Substitutions in a minibinder against a PepSY domain-containing protein

The target is a PepSY domain-containing protein from Candidatus Woesearchaeota.

Target sequence: MIITFCSLIFLTGCAKDITQADAGGIATTYLINQIGIEEPIVVHQVILKQDGWHVQVMIGDDEGTVILDRKGEFVTLEAYTWV

Starting binder, 94 residues: SLVIRNAVRDEDTGDIILMVIRVVELEDGDTYNLVAEIFVNGGPPVRRIDGKITKKKVKRIRKIVEETRAKYEGKSFTKDSIAALADFVAEVAQ

This is the structural model for those sequences.
């Protein structure tokens, strides 16, 4: 059916560059599902830089930055706490 | 206590490389347990560094981590950066 085909085309088209609004959720989901973070995650800021989306988070008491590329794929995580 | 987490996606393989460094103060206040582990794709640690270290060595680890972060500010952190940091931590833990 044509409607089903158009739905598949729409989903494929949505797989391009992500938006700022998408980045926080993508980063949080990745931290939970792929990195295995069990602590609470709070997104503080999302900034686009030359190397991609910098998602600034708290992981429990740890400050961290997740970098995603413009497609929303994970690049790096840096997080640390000093007590 | 100090907990440091660094992860990177290896562009060649797609592997997710995670390093976790934990430094926990012992009761005497002058010594710390250090455990650093490297994981690939959430599997068992492929490298483990542990030792009992002094407060001075903790400051050295913190300084090198900060210098490594500054060196890569505005650039992508890499698997080679994780490997180099792990090698330095292993040297300090001796």
């Amino acid at each position: 059916m044509i409607i089903t085909f158009c739905s598949l085309i729409f989903l494929t088209g949505c797989a391009k560059d992500i938006t700022q609004a998408d980045a926080g959720g993508i980063a949080t989901t990745y931290l939970i599902n792929q990195i295995g973070i069990e602590e609470p995650i709070v997104v503080h800021q999302v900034i686009l830089k030359q190397d991609g989306w910098h998602v600034q988070v708290m992981i429990g008491d740890d400050e961290g930055t997740v970098i995603l590329d413009r497609k929303g794929e994970f690049v790096t995580l840096e997080a640390y706490t000093w007590v | 206590s100090l907990v440091i987490r660094n992860a990177v996606r290896d562009e060649d393989t797609g592997d997710i490389i995670l390093m976790v460094i934990r430094v926990v103060e012992l009761e005497d206040g002058d010594t710390y347990n250090l455990v650093a582990e490297i994981f690939v794709n959430g599997g068992p640690p492929v490298r483990r560094i542990d030792g009992k270290i002094t407060k001075k060595k903790v400051k050295r680890i913190r300084k090198i981590v900060e210098e490594t972060r500054a060196k890569y500010e505005g650039k992508s952190f890499t698997k080679d950066s994780i490997a180099a940091l792990a090698d330095f931590v292993a040297e300090v833990a001796q």

All structures and binding outcomes here are computed predictions, not measurements.

1. The variant changes A to N at position 7, in the binder's first strand. A7 rests against target F74 and L77 and shares a backbone hydrogen bond with L77. Following this substitution, the target is predicted to be bound far worse than by the starting design. No reliable bound arrangement emerges. A larger, polar side chain probably fits poorly in this hydrophobic spot. The starting design stays.

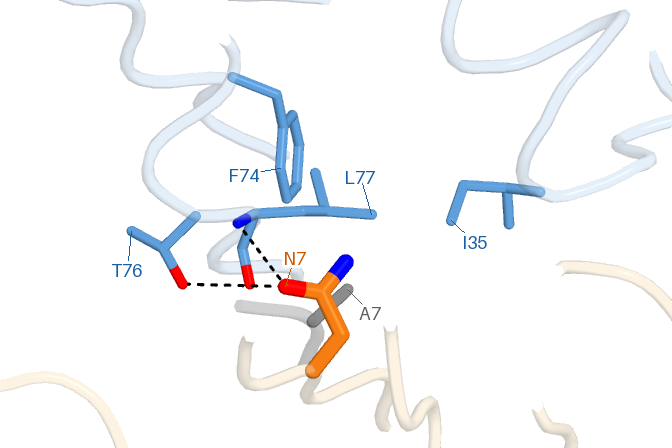
A to N at position 7 near target I35, F74, T76 and L77, with the old side chain gray, the new one orange and target residues blue. Only one of the repeated predictions is pictured each time, with dashes for its possible hydrogen bonds; the description keeps to bonds found in a majority of the models.

2. The substitutions are N to L at position 6, in the first strand, and G to N at position 42, in a loop. N6 only grazes target L77 and E78, and G42 has no lasting contact. Predicted engagement of the target intensifies. L6 lies against E78, N42 brushes target I35, and binder V65 meets target Y80, although binder S1 loses its backbone hydrogen bond to target V83. Leucine may cover the nonpolar stem of E78 better, but either substitution could be responsible. Both are carried forward.

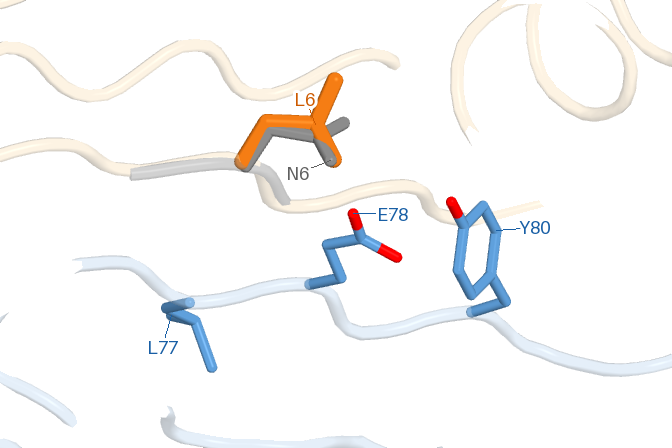
N to L at position 6, with target L77, E78 and Y80.

3. This variant changes A to L at position 7, where alanine sits against target F74 and L77. In the prediction it looks like a far worse binder than the best design so far, and it cannot be placed on the target with confidence. Since hydrophobic leucine fares as badly as asparagine, size is the likely problem. Alanine is retained.

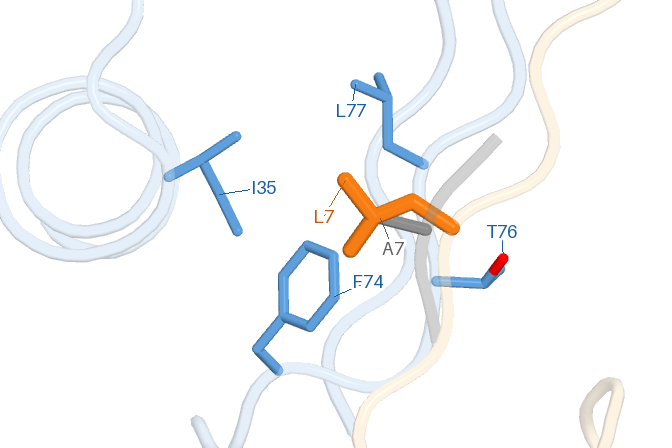
A to L at position 7, with target I35, F74, T76 and L77.

4. The substitutions are V to D at position 8, in the first strand, and K to D at position 57, in the first helix. V8 touches target T76, while K57 has no regular contact. In their presence, predicted binding appears diminished. D8 only skims target V75 and T76, and D57 stays clear. Aspartate is a poor strand former, and added negative charge may suit this acidic target badly, though the two substitutions are not separated. Neither is kept.

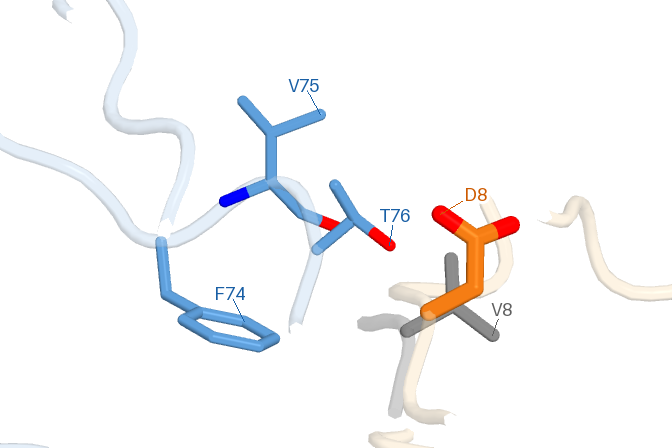
V to D at position 8, with target F74, V75 and T76.

5. The variant changes A to E at position 83, in the binder's second helix, where alanine makes no sustained target contact. Introduced into the best design so far, it produces essentially no net change in predicted binding. E83 also stays off the interface, which probably explains the tolerance. The substitution is not carried forward.

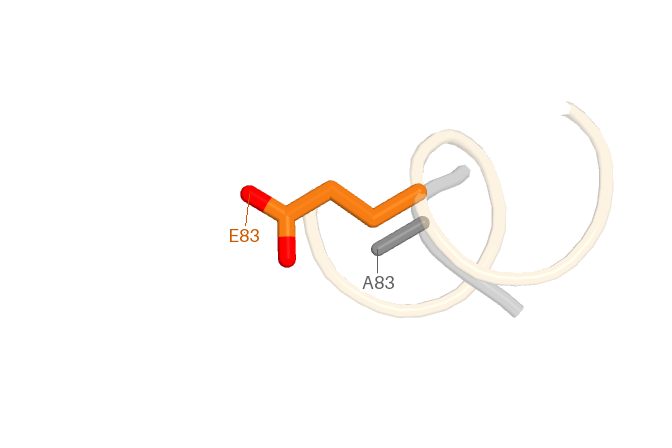
A to E at position 83, with no target residue near enough to draw.

6. The substitutions are L to I at position 6 and A to S at position 7. L6 lies against target E78, and A7 against target F74 and L77. Following these changes, the target is expected to be bound worse than by the best design so far. I6 loses E78 and only grazes target L77 and Y80. S7 keeps its contact and backbone bond with L77 but loses F74, while binder S1 regains its bond to target V83. Serine may be small enough to fit yet too polar, or isoleucine's branching may cost useful packing. Both are dropped.

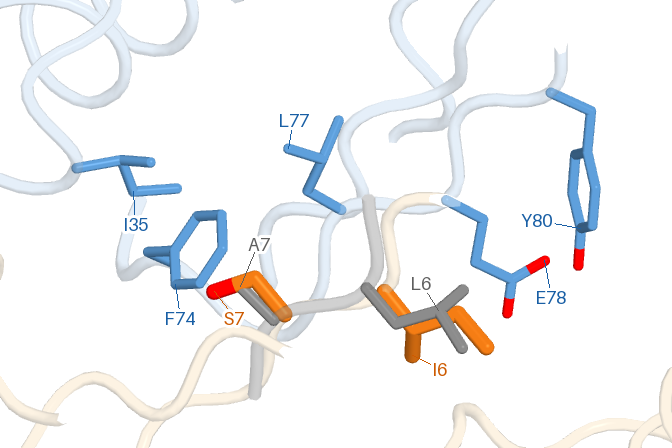
L to I at position 6 and A to S at position 7, with target I35, F74, L77, E78 and Y80.

7. The substitutions are I to E at position 16, in the second strand, and S to Q at position 76, in a loop. I16 rests on target Y30, while S76 lightly touches target D51, I67, V75 and T76. Modelled engagement of the target wanes, and the placement of the binder becomes uncertain. A charge beside the Y30 ring could be costly, as could a longer side chain at 76. Neither is kept.

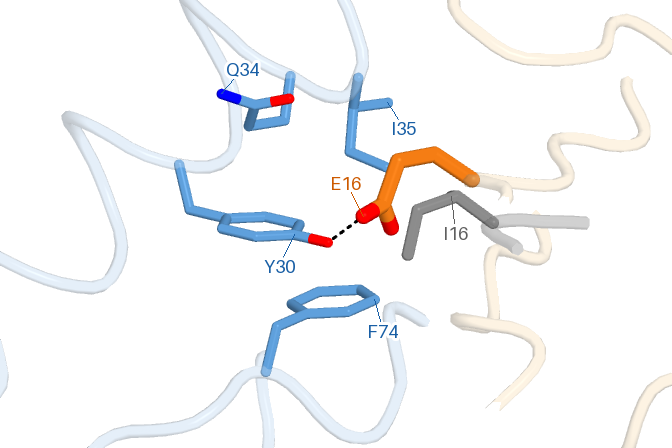
I to E at position 16, with target Y30, Q34, I35 and F74.

8. This variant combines R to K at position 5 with I to K at position 16. R5, in the first strand, forms salt bridges with target E39 and D62 and a backbone bond with target A79, and I16 contacts target Y30. The variant is predicted to be a far worse binder than the best design so far, with no dependable model of the complex. Lysine may span two carboxylates less well than arginine's broad guanidinium, and position 16 again trades a hydrophobic group for a charge. Either could explain the loss, and both are discarded.

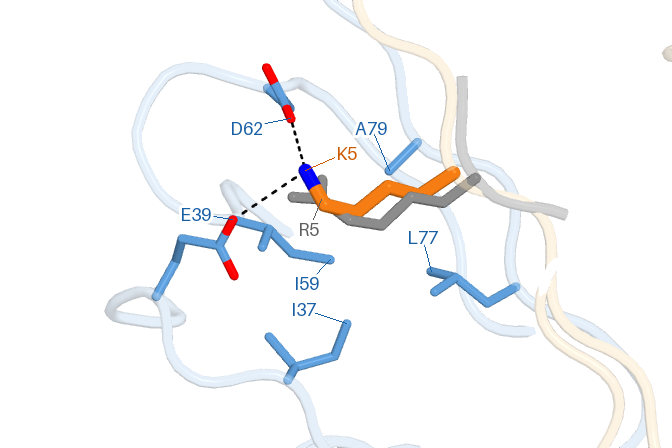
R to K at position 5, with target I37, E39, I59, D62, L77 and A79.

9. The substitutions are A to V at position 7 and R to K at position 69, in the first helix. A7 touches target F74 and L77, while R69 forms a salt bridge with target E78 and leans on target Y80. In their presence, computed binding appears greatly diminished, and no convincing complex forms. Valine may already be too bulky for position 7, but the lysine could also account for the result. Neither is kept.

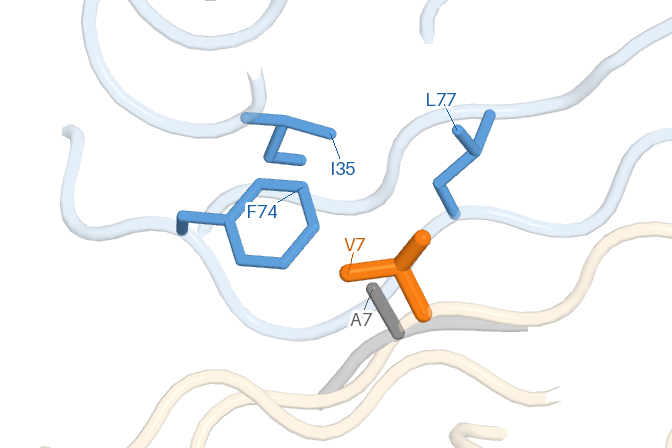
A to V at position 7, with target I35, F74 and L77.

10. The substitutions are I to L at position 4, in the first strand, and V to I at position 40, in the third. I4 lies against target Y80, and V40 has no stable target contact. Introduced into the best design so far, they produce a large gain in predicted binding. L4 still meets Y80, and I40 stays off the target. Elsewhere, binder R5 gains target I37 and binder I16 gains target Q34 and F74, while binder V65 loses Y80. The local contacts do not explain the gain, which may reflect a subtle reseating of the binder. Both are carried forward.

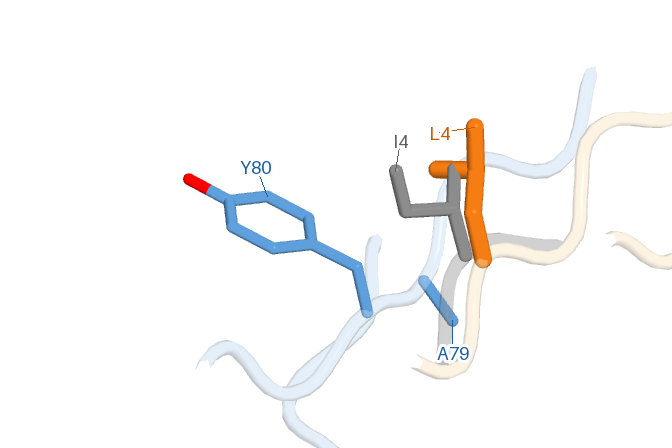
I to L at position 4, with target A79 and Y80.

11. This variant changes only R to K at position 69, where arginine lies along target E78 and forms a salt bridge with it. Following the substitution, the target is predicted to be bound far worse than by the best design so far. K69 still touches E78 and hydrogen bonds to target Y80, but the salt bridge is gone. Binder I16 and N42 also lose their hold on target Q34. Arginine's reach and geometry seem to matter beyond its charge, so this substitution might also have sufficed for the loss in variant 9. Arginine stays.

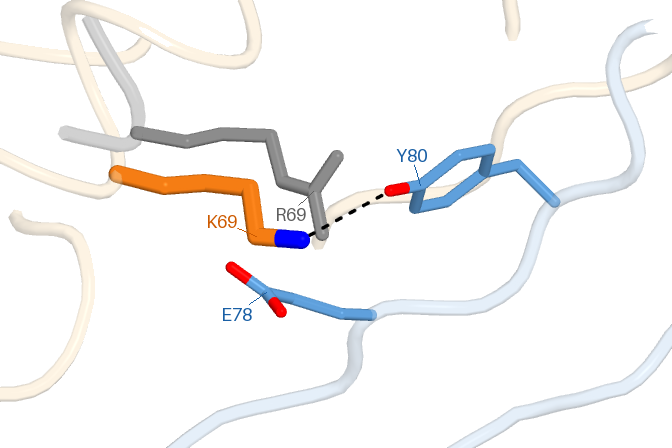
R to K at position 69, with target E78 and Y80.

12. The substitutions are N to K at position 41, in a loop, and R to W at position 62, in the first helix. N41 brushes target Q34, and R62 rests on target W82. Predicted engagement of the target wanes sharply. K41 makes no lasting contact, and W62 meets target Y80 instead of W82. Binder R5, R9 and I16 lose contact with target I37, F74 and Q34, respectively. The bulky indole may shift the binder, though the lysine could contribute. Both are dropped.

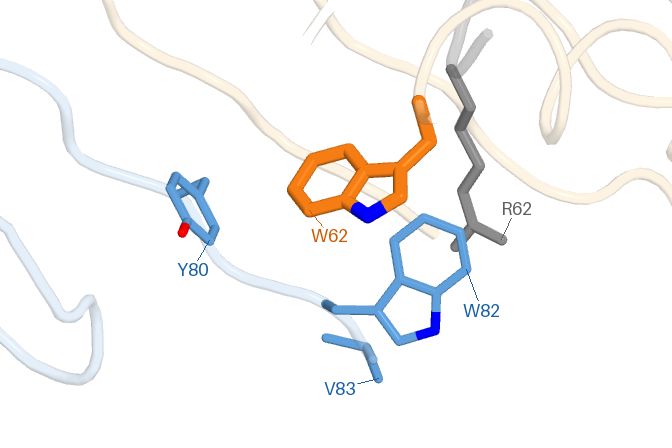
R to W at position 62, with target Y80, W82 and V83.

13. This variant combines L to S at position 4 with R to N at position 62. L4 touches target Y80, and R62 touches target W82. In the model it looks like neither a better nor a worse binder than the best design so far. S4 contacts both Y80 and W82, N62 keeps W82, and binder F77 settles against target T76. Unless the two changes offset each other, position 4 needs no large hydrophobic group and position 62 no positive charge. Neither is carried forward.

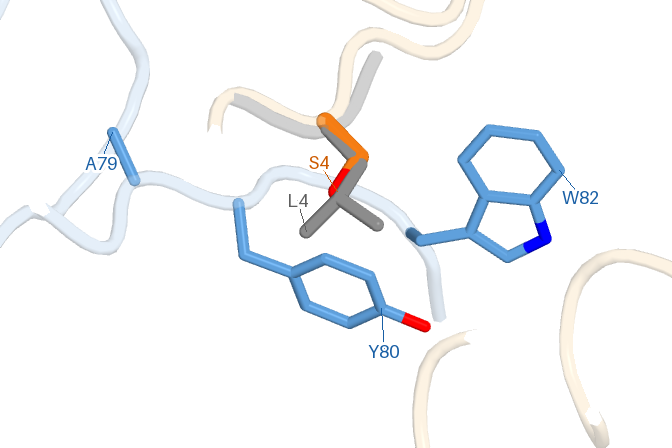
L to S at position 4, with target A79, Y80 and W82.

14. The substitutions are L to E at position 6 and R to E at position 9, both in the first strand. L6 lies against target E78. R9 rests on target F74 and hydrogen bonds to the backbones of F74 and V75. In their presence, predicted binding appears severely diminished, and the binder finds no trustworthy position. The glutamates would sit near target E78 and E73, so repulsion at either site is plausible. Neither is kept.

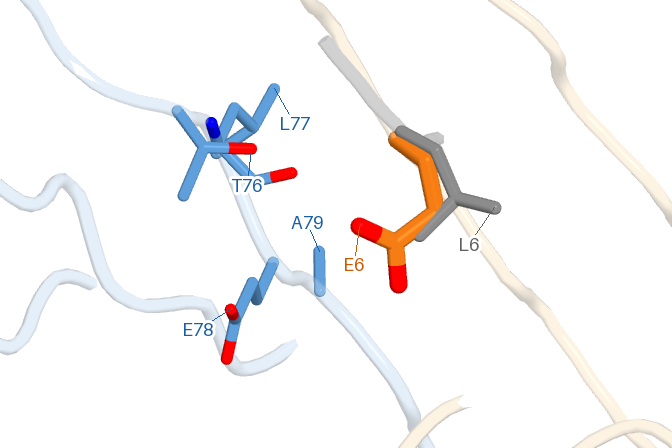
L to E at position 6, with target T76, L77, E78 and A79.

15. The substitutions are L to N at position 6, restoring the starting residue, and I to T at position 17, in the second strand. L6 contacts target E78, while I17 has no regular target contact. Introduced into the best design so far, they produce a large loss in predicted binding. N6 merely grazes target L77 and E78, and T17 stays away. Binder R5 loses target I37, and binder I16 and N42 lose contacts with target Q34, though binder V65 regains target Y80. This fits a preference for leucine at 6, but threonine could also unsettle the binder's fold. Both are discarded.

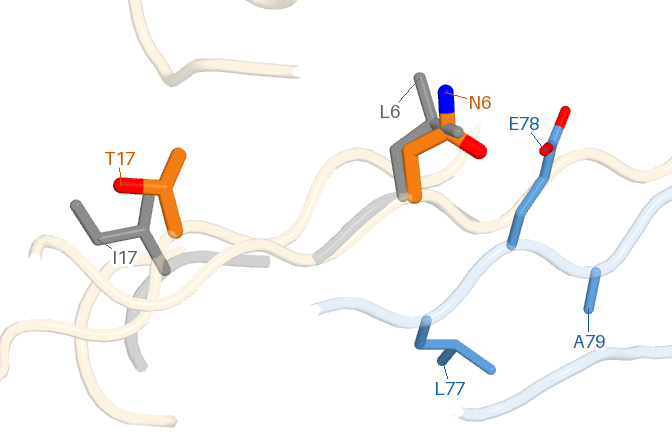
L to N at position 6 and I to T at position 17, with target L77, E78 and A79.

16. The variant changes V to A at position 3, in the first strand, where V3 shares a backbone hydrogen bond with target T81. Following this substitution, the target is expected to be bound worse than by the best design so far. A3 keeps the bond. Binder L2, V58 and V65 gain contacts around target Y80 and W82, but binder R9 and I16 lose target F74, and I16 loses target Q34. Valine favors strands more than alanine does and may keep the pairing steadier. It is retained.

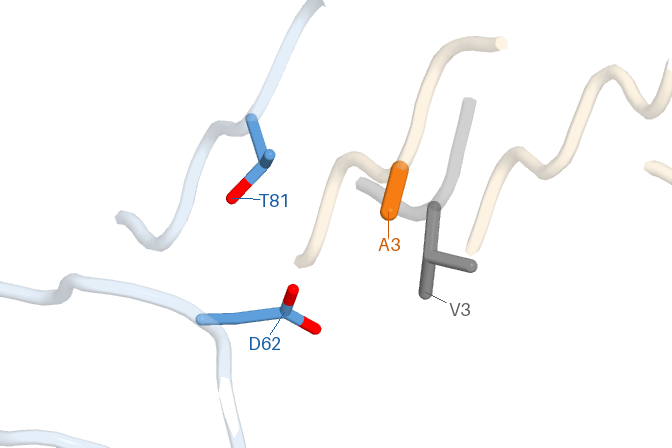
V to A at position 3, with target D62 and T81.

17. The substitutions are A to L at position 7 and R to T at position 9. A7 touches target F74 and L77, and R9 touches F74 and hydrogen bonds to its backbone and that of target V75. Computed engagement of the target wanes steeply, leaving no credible bound arrangement. Leucine at 7 was very damaging alone in variant 3, so little can be inferred about the threonine. Neither is kept.

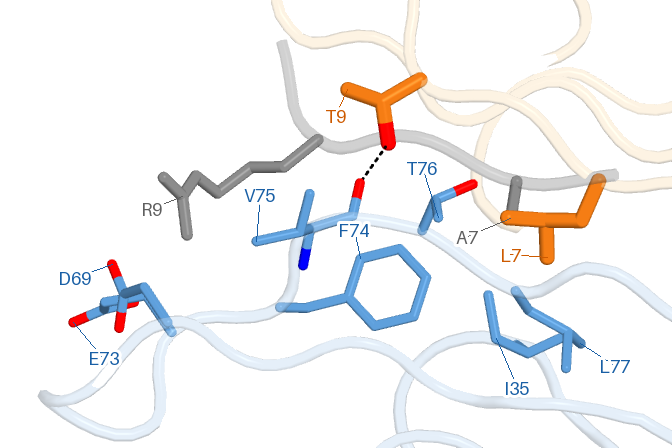
A to L at position 7 and R to T at position 9, with target I35, E73, F74, V75 and L77.

18. This variant changes F to Y at position 77, in a binder loop, where phenylalanine only skims target T76. In the prediction it looks like a better binder than the best design so far. Y77 lies against target E78 and hydrogen bonds to it. Binder L2 and V65 also gain target Y80, and binder V58 gains target W82. The added hydroxyl probably gives the ring a polar anchor on the carboxylate. The substitution is carried forward.

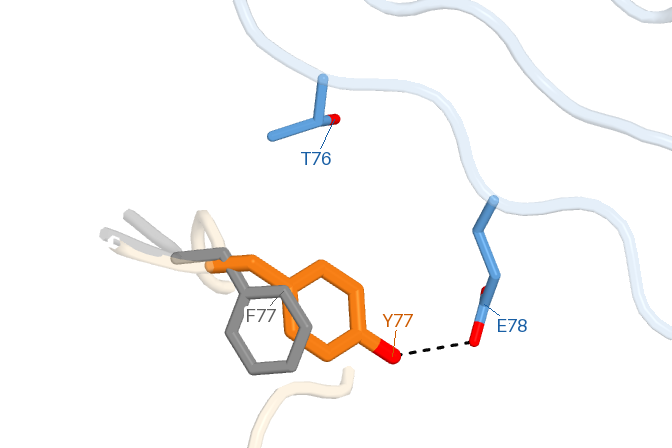
F to Y at position 77, with target T76 and E78.

Variant 18 is the best design overall, with a confidently modelled interface and far better predicted binding than the start. It carries I to L at position 4, N to L at 6, V to I at 40, G to N at 42 and F to Y at 77.

Final sequence: SLVLRLAVRDEDTGDIILMVIRVVELEDGDTYNLVAEIFINNGPPVRRIDGKITKKKVKRIRKIVEETRAKYEGKSYTKDSIAALADFVAEVAQ

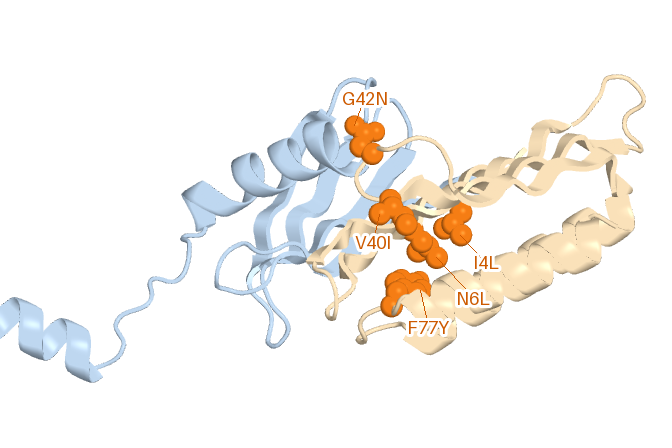
The final complex, with the target pale blue, the binder pale orange and side chains that differ from the start as orange spheres.

The predictions favor a binder whose first strand pairs with the target's strand, through backbone bonds from binder positions 1, 3, 5, 7 and 9 to target V83, T81, A79, L77 and V75. Valine does better than alanine at 3. Position 7 favors alanine against target F74 and L77, and every variant with a larger residue there fares worse.

Arginines meet the target's acids: binder R5 with E39 and D62, binder R9 with E73, and binder R69 with E78. The evidence is clearest at 69, where even lysine is costly; positions 5 and 9 were changed only alongside others. Target E78 is also served by leucine at 6 and by a hydrogen-bonding tyrosine at 77.

Hydrophobic binder I16 and L18 cover the target helix at Y30 and I35, with binder N42 adding hydrogen bonds to N33 and Q34. Binder L2, L4, V58, R62 and V65 cover target Y80 and W82, where smaller polar residues at 4 and 62 are tolerated together.

The predictions argue against bulk at 7 and lysine at 69. Less certainly, since they come from paired substitutions, they also disfavor acids at 6, 8 or 9, either charge at 16, and tryptophan at 62.